# Side-chain changes in a minibinder against a Hymenobacter STAS/SEC14 domain protein

A binder that covers a largely hydrocarbon surface must fit it closely while accommodating the charges and backbone groups along its rim. This is the problem posed by a site on a STAS/SEC14 domain-containing protein from Hymenobacter, approached here with a helical minibinder of 64 residues.

The target sequence is: MIIRYIPNFCLQHDPSFKVLRLEWVALSNPQLLRTSAQQLLALLRQLEVRHLLLDMNSLPDLQLTDQEWLGTHWMPGLVALDLERLVLVIDSHRVHNQLAVDALHDLVHPAIRFSSHYFADVASALDWLTDGSERLPALAAEWDARYPVPA

The starting design is: SDEFLRELYRAIRDLYLSSESGEEFRRAAERYYREVASSLSPEDLESLRAYILFLMLYFFFSRR

The two are predicted to dock like this:
């Protein structure tokens, strides 16, 4: 199901997989960022999401005051959720920092209850999360119909 | 207090902004964390770890 009422985010929820697919878009209303981030936490809790799929390739350039707020107010809320997996989608050219990421993850993992997983694209991430479900083409079509890639 | 937490977050942000690579930030953040960890309550320590996680995600994955 596509969720459309939270600005700054493209969202797709599937309750049987307990997954929320999220893309953070840079061109939305930046003055609503904090409200949208708080609404996202409430949504993740309400829907009992266990797998958060973050597409990092559209991550916006944030103002320093918003970075501080996200780090001090939003991130503690995120790590307090009952997530099982944080699934990160990023261009494969970024994976050369994997050892640094693994070491930082080891530093922070006592405060987080979920495991982190890295994929080059959303299709690979969903295939892994769903164990190759026959429903994947329908999920992809639902997303593409709502969030078409510009020509 | 909130003021102390903000100073800790500001210090980590400054390490992030002064770092040229994810590996440099990792080493600086790890060193800073070990210096302050014994003086923080468990809740403040959890908040600091969450902030480092945020900067790890933002710094490593937003660069082109």
């Amino acid at each position: 199901m596509i969720i459309r009422y939270i600005p700054n985010f493209c969202l797709q929820h599937d309750p049987s997989f307990k997954v929320l697919r999220l893309e953070w878009v840079a061109l939305s209303n930046p003055q609503l960022l904090r409200t949208s981030a708080q609404q996202l936490l409430a949504l993740l809790r309400q829907l009992e999401v266990r797998h958060l799929l973050l597409d990092m390739n559209s991550l916006p350039d944030l103002q320093l005051t918003d970075q501080e707020w996200l780090g001090t107010h939003w991130m503690p809320g995120l790590v307090a959720l009952d997530l099982e997996r944080l699934v990160l989608v990023i261009d494969s050219h970024r994976v050369h920092n994997q050892l640094a990421v693994d070491a930082l993850h080891d530093l922070v993992h006592p405060a987080i209850r979920f495991s982190s997983h890295y994929f080059a694209d959303v299709a690979s991430a969903l295939d892994w999360l769903t164990d190759g479900s026959e429903r994947l083409p329908a999920l992809a079509a639902e997303w593409d119909a709502r969030y078409p890639v510009p020509a | 207090s909130d003021e102390f937490l903000r100073e800790l977050y500001r210090a980590i942000r400054d390490l992030y902004l002064s770092s040229e690579s994810g590996e440099e930030f990792r080493r600086a953040a790890e060193r800073y964390y070990r210096e302050v960890a014994s003086s923080l309550s468990p809740e403040d320590l959890e908040s600091l770890r969450a902030y480092i996680l945020f900067l790890m995600l933002y710094f490593f994955f937003s660069r082109r």

All structures and effects on binding are computed, and none is measured. Each candidate is made from the running best and compared with it. Changes always refer to binder residues.

## 1. Tyr51Met

Tyr51, in the binder's third helix, rests on target Gly71. The predicted effect of Tyr51Met on binding, judged against the starting design, is an improvement, and the change is kept. Methionine lies against target Thr72, while binder Tyr9 leaves that residue and hydrogen-bonds to target Gln67. A slim, flexible chain may fit this helix face more easily than a rigid ring.

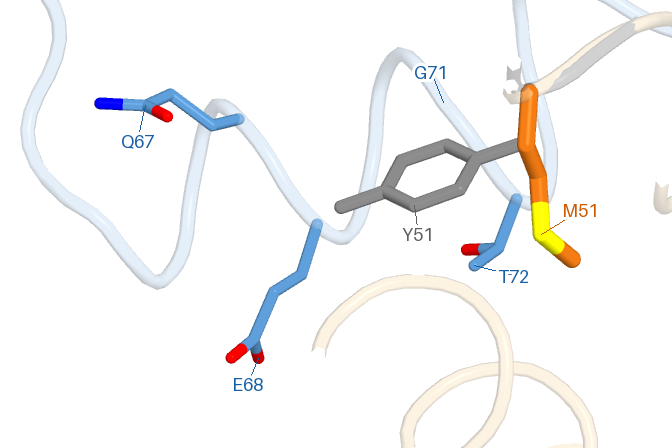
Tyr51Met near target Gly71 and Thr72, with the old side chain gray, the new one orange and target residues blue. In every panel, a dashed line is a polar contact in that particular model; the description keeps to bonds found in a majority of the models.

## 2. Phe54Leu

Phe54, a turn further along, touches target Gln67, Leu70, Gly71 and Met75. With the running best as the baseline, Phe54Leu lowers predicted affinity, so phenylalanine stays. Leucine reaches only Leu70 and Met75, and binder Tyr58 loses its hydrogen bond to the backbone of target Leu62. The smaller side chain probably underfills the space.

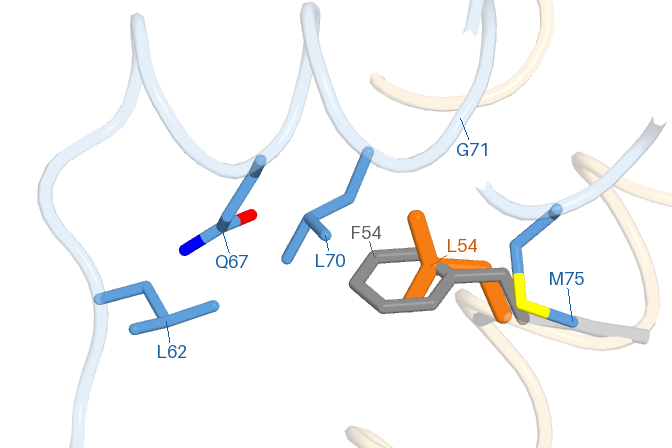
Phe54Leu among target Gln67, Leu70, Gly71 and Met75.

## 3. Ser62Ala

Ser62, near the binder's C-terminus, only grazes target Leu59 and Arg94. If Ser62Ala is introduced, the target is expected to find the binder an essentially unchanged partner, and serine remains. Alanine settles against Leu59, but a methyl group presumably buries too little surface to matter.

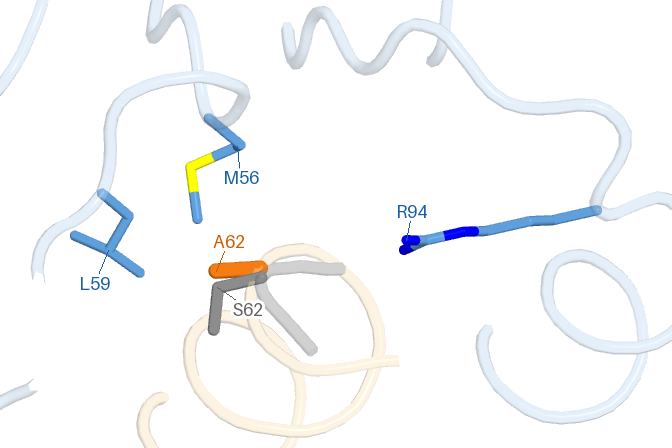
Ser62Ala beside target Leu59 and Arg94.

## 4. Glu30Ser, Glu46Arg and Met56Leu

Glu30, in the binder's second helix, lies on target Leu107. In the third helix, Glu46 brushes target Ala111, and Met56 meets target Val101, Leu104 and His105. The predicted joint effect of Glu30Ser, Glu46Arg and Met56Leu is neutral, and none is retained. Serine largely withdraws from Leu107, arginine stays marginal, and leucine keeps Val101 and Leu104. Each change may be minor, or their effects may cancel.

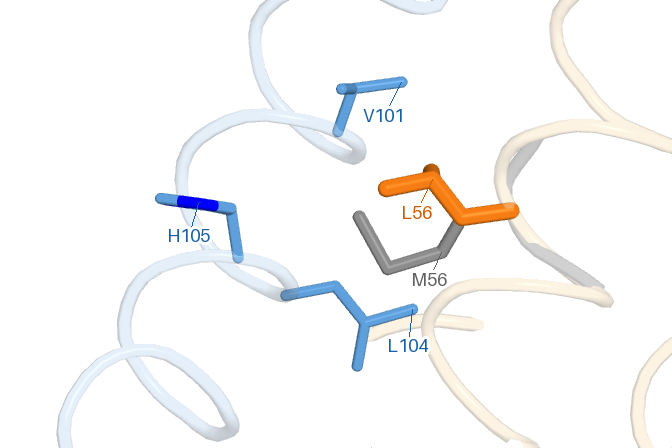
Met56Leu with target Val101, Leu104 and His105.

## 5. Arg10Lys

Arg10, in the binder's first helix, lies against target Glu68 and forms a salt bridge with it. Arg10Lys keeps computed affinity near baseline and is not adopted. Lysine scarcely reaches Glu68, which suggests that the bridge contributes little, as is common for ion pairs exposed to water.

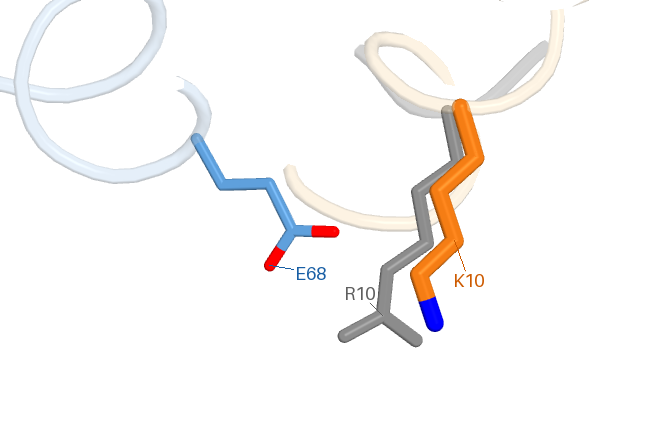
Arg10Lys opposite target Glu68.

## 6. Tyr58Trp

Binder Tyr58 contacts target Leu59, Leu62 and Gln67 and hydrogen-bonds to the Leu62 backbone. With Tyr58Trp, the binder is modelled as about as tight a partner as before, so tyrosine stays. Tryptophan keeps the same neighbours and bonds to Gln67 instead. Either ring apparently supplies both packing and a polar link.

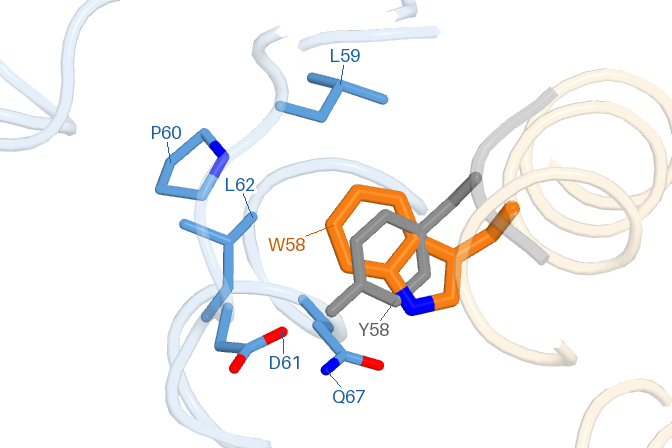
Tyr58Trp among target Leu59, Leu62 and Gln67.

## 7. Leu57Arg

Leu57, in the binder's third helix, touches Leu88 on a target strand. The predicted effect of Leu57Arg is neutral, and the running best stands. Arginine lies along target Val101 and hydrogen-bonds to target His105 and Ser116. These bonds may just offset the lost leucine contact and the cost of taking a charge out of water.

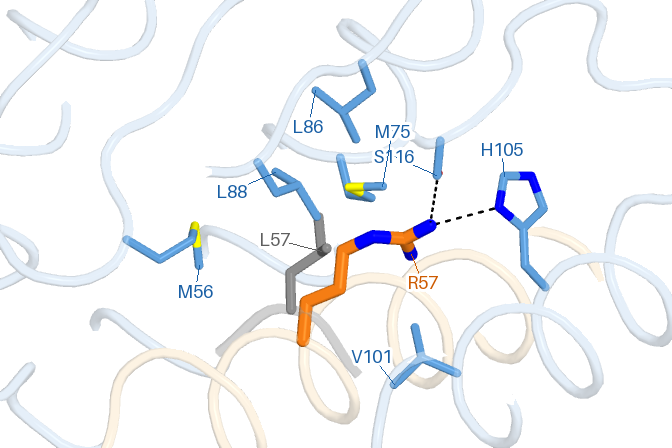
Leu57Arg near target Leu88, Val101, His105 and Ser116.

## 8. Phe54Trp

Binder Phe54 still sits among target Gln67, Leu70, Gly71 and Met75. Against the running best, Phe54Trp raises predicted affinity and is carried forward. Tryptophan retains Leu70, Gly71 and Met75, extends to target Leu62 and hydrogen-bonds to the Gln67 backbone. Taken with the leucine result, this suggests a hydrophobic pocket that rewards fuller occupation.

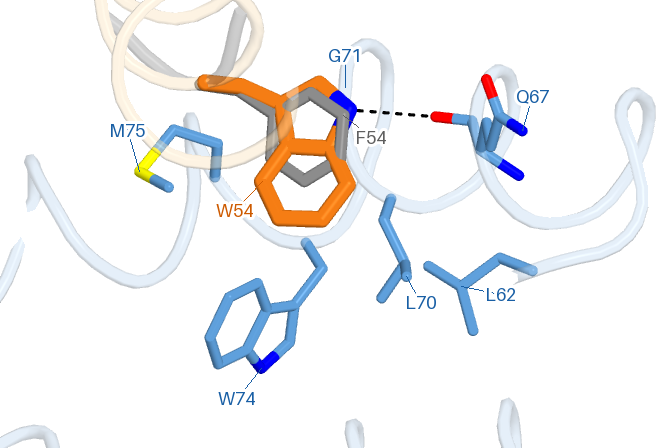
Phe54Trp with target Leu62, Gln67, Leu70, Gly71 and Met75.

## 9. Leu17Gln, Phe61Val and Ser62Lys

Leu17, in the binder's first helix, has no stable target contact at this stage. Phe61 touches target Met56 and Ile90, with a backbone hydrogen bond to target Arg94, which Ser62 skims. With Leu17Gln, Phe61Val and Ser62Lys, the target is predicted to find the binder a tighter partner, and all three are kept.

Glutamine also makes no lasting contact. Valine exchanges Ile90 for target Leu59 and preserves the backbone bond. Lysine lies on Leu59, hydrogen-bonds to its backbone and forms a salt bridge with target Asp61. Engagement of this loop is a plausible cause, though this candidate cannot apportion the credit.

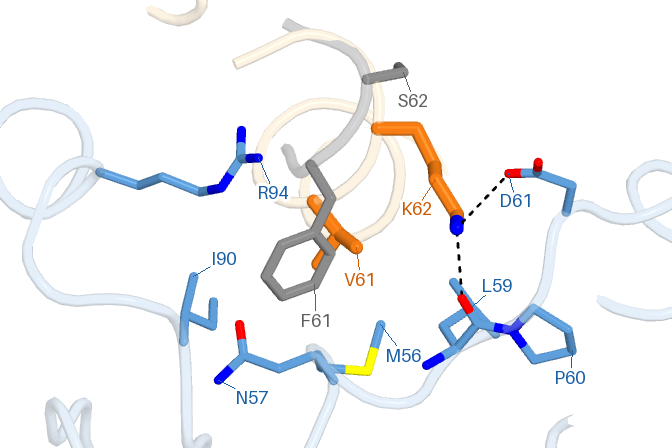
Phe61Val and Ser62Lys near target Met56, Leu59, Asp61, Ile90 and Arg94.

## 10. Val61Ile

Binder Val61 rests on target Met56 and Leu59, its backbone bonded to target Arg94. The computed effect of Val61Ile on binding is a reduction, so valine stays. Isoleucine reaches target Ile90, as phenylalanine did, but loses Leu59 and the hydrogen bond. Since the larger phenylalanine kept that bond, shape is a likelier explanation than size alone.

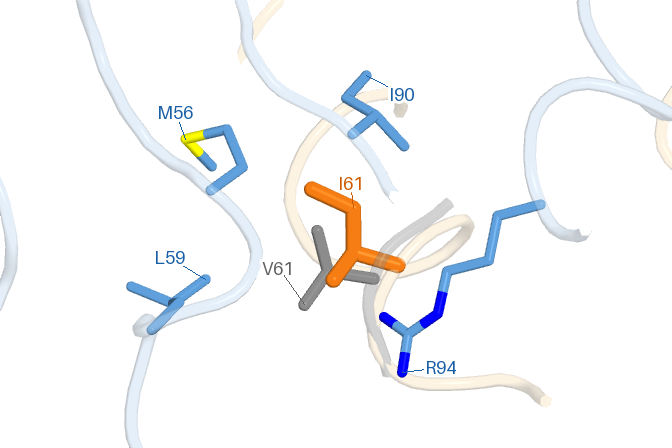
Val61Ile among target Met56, Leu59, Ile90 and Arg94.

## 11. Ser47Met

Ser47, early in the binder's third helix, makes only glancing contact with target Pro76. Ser47Met leaves predicted affinity at about baseline and is set aside. Methionine does pack against Pro76, but this peripheral contact may barely repay the cost of ordering a flexible chain.

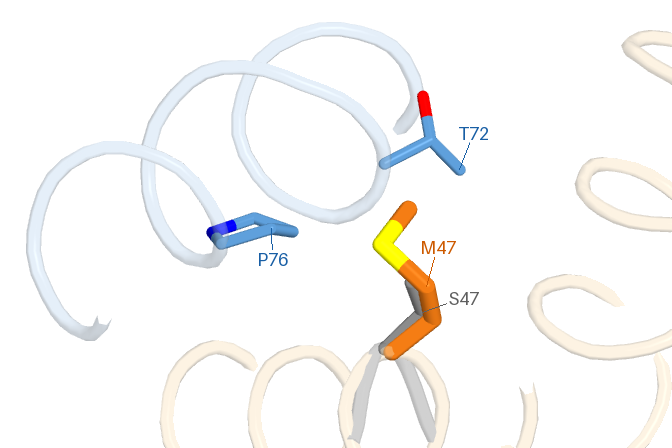
Ser47Met near target Thr72 and Pro76.

## 12. Trp54Tyr

Binder Trp54 now touches target Leu59, Leu62, Leu70, Gly71 and Met75 and bonds to the backbone of target Gln67. With Trp54Tyr, the binder is expected to be a much looser partner, and tryptophan is retained. Tyrosine preserves the hydrogen bond but loses Leu59 and Leu62. The advantage of tryptophan therefore seems to depend on the breadth of its fused rings, which a polar bond cannot replace.

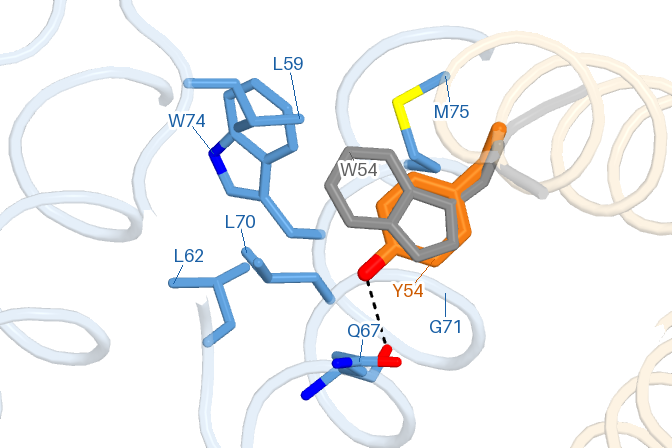
Trp54Tyr with target Leu59, Leu62, Gln67, Leu70 and Met75.

## 13. Lys62Ala

Binder Lys62 pairs with target Asp61 and engages both the side chain and backbone of target Leu59. The predicted effect of Lys62Ala is a reduction in binding, so lysine stays. Alanine holds no persistent contact. Because alanine and serine performed alike earlier, this supports a role for lysine in the gain of candidate 9, probably through its reach and charge.

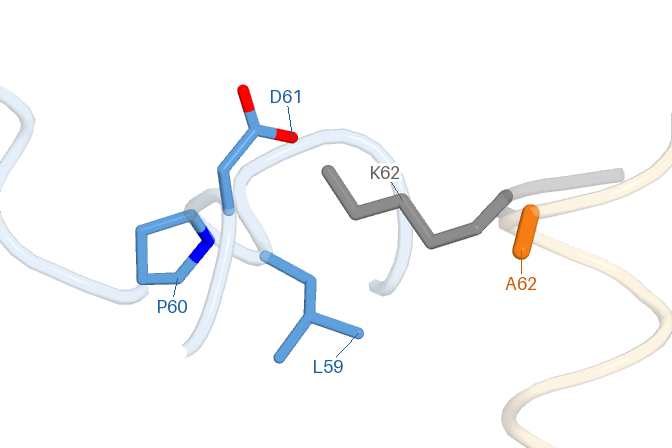
Lys62Ala beside target Leu59, Pro60 and Asp61.

## 14. Tyr33Asn

Tyr33, in the binder's second helix, leans on target Leu107. Tyr33Asn holds modelled affinity near baseline and is not taken forward. Asparagine loses the contact, while binder Arg49 gains a hydrogen bond to the Leu107 backbone. The ring may be dispensable, or the new bond may compensate.

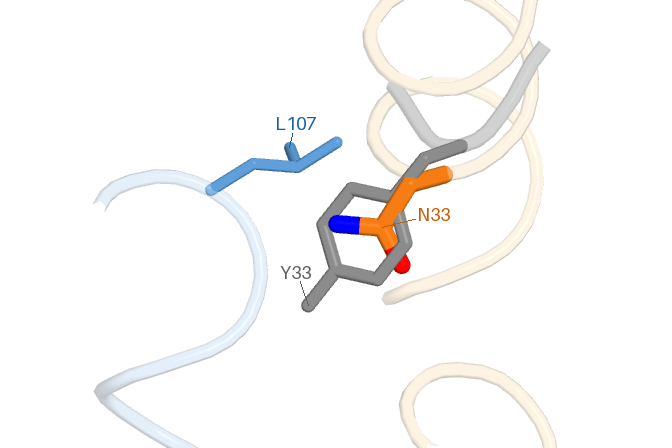
Tyr33Asn opposite target Leu107.

## 15. Tyr9Gln

Tyr9, in the binder's first helix, covers target Glu68, Gly71 and Thr72 and bonds to the backbone of target Gln67. With Tyr9Gln, the target is predicted to find the binder a tighter partner, and this becomes the running best.

The binder shifts on the target. Glutamine contacts target Thr72 and His73 and bonds to the Thr72 backbone. Binder Tyr16 gains target Leu64 and a hydrogen bond to Gln67, while binder Arg13 meets Glu68 and binder Arg10 loses its salt bridge. Removing the ring may let the helix seat better, so the benefit need not be local.

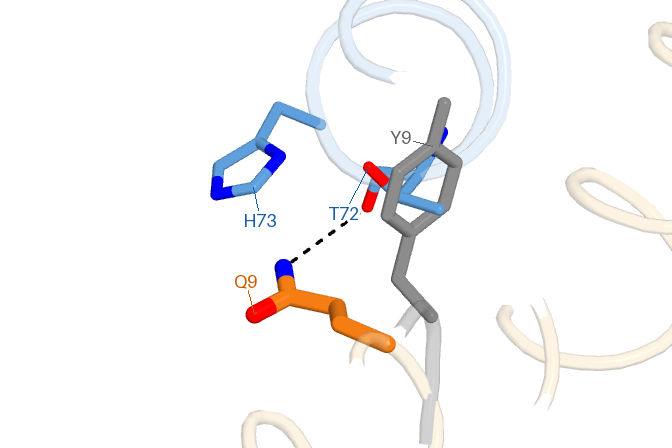
Tyr9Gln near target Thr72 and His73, with the old binder superimposed on the new pose.

## 16. Arg13Met

Arg13, a turn along the same helix, lies against target Glu68 without a salt bridge. Judged against the running best, the computed effect of Arg13Met is an improvement, and it is kept. Methionine retains Glu68 and adds target Leu64, which binder Gln17 now also touches, although binder Gln9 loses its hydrogen bond. An uncharged, nonpolar chain probably covers this leucine better.

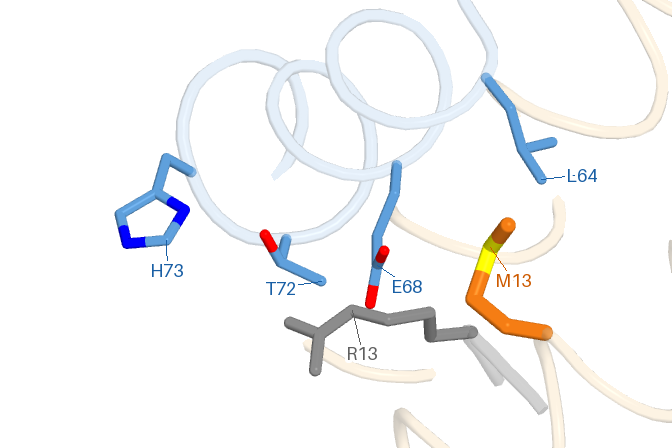
Arg13Met with target Leu64 and Glu68.

## 17. Glu46Val

Binder Glu46 now rests on target Val79. Glu46Val keeps predicted affinity at roughly baseline, so glutamate remains. Valine only brushes Val79 and target Ala111. Together with the neutral candidate containing arginine here, this suggests a tolerant edge position.

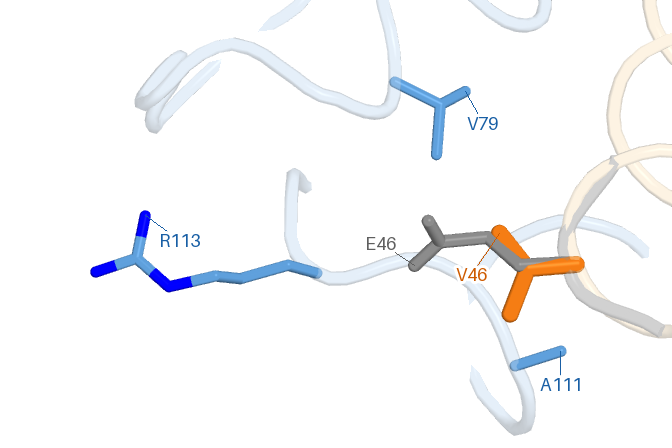
Glu46Val near target Val79 and Ala111.

## 18. Met13Gln, Arg26Tyr and Glu30Trp

Binder Met13 spans target Leu64 and Glu68. In the second helix, Arg26 touches target Ala103 and Glu30 grazes target Leu107. With Met13Gln, Arg26Tyr and Glu30Trp, the binder is modelled as a far looser partner, and none is adopted.

Glutamine loses Leu64, tyrosine keeps Ala103, and tryptophan lies on Leu107, whose backbone loses its bond to binder Arg49. Uncovering Leu64 or crowding the second helix could contribute, but the changes cannot be separated, and the contacts do not clearly explain so large a loss.

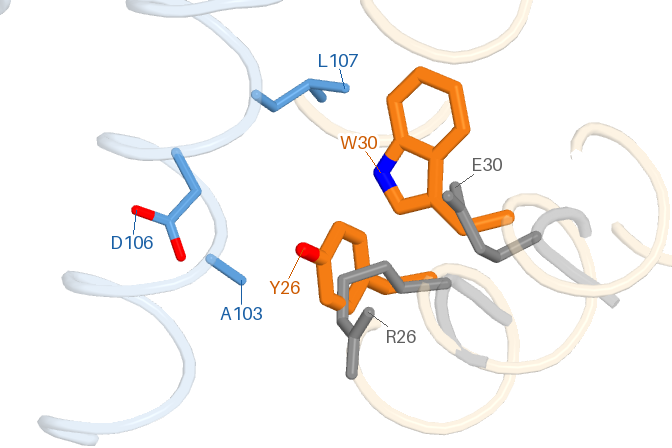
Arg26Tyr and Glu30Trp beside target Ala103, Asp106 and Leu107.

## The final design

The best design overall is candidate 16: SDEFLRELQRAIMDLYQSSESGEEFRRAAERYYREVASSLSPEDLESLRAMILWLMLYFFVKRR

It carries Tyr9Gln, Arg13Met, Leu17Gln, Tyr51Met, Phe54Trp, Phe61Val and Ser62Lys. It is predicted to bind far better than the starting design, and its interface is modelled with confidence.

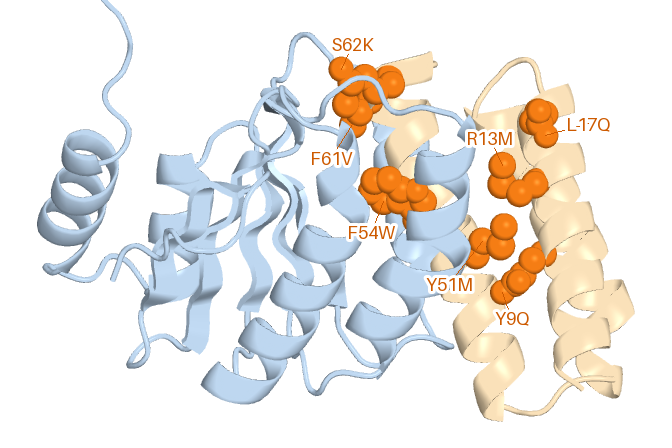
The final complex, with the target pale blue, the binder pale orange and side chains that differ from the start as orange spheres.

## What the target wants from a binder

The predictions favor a hydrophobic third helix centred on tryptophan at binder position 54, which finally contacts target Trp24, Leu59, Leu62, Leu70, Gly71, Trp74 and Met75. Around it, they favor flexible methionine at 51, a hydrogen-bonding aromatic at 58, valine over isoleucine at 61, and lysine at 62 to reach target Asp61. Binder Ala50, Ile52, Leu53, Met56, Leu57 and Phe60 complete the nonpolar face, though most were not varied.

In the first helix, they favor glutamine over tyrosine at 9 and nonpolar methionine at 13, which joins Tyr16 and Gln17 over target Leu64. Individual changes at binder positions 10, 33, 46 and 47 make little computed difference.

They argue against leucine or tyrosine at 54, against shortening Lys62, and against combining a polar residue at 13 with bulky aromatics at 26 and 30. New contacts at the rim do not by themselves promise a predicted gain.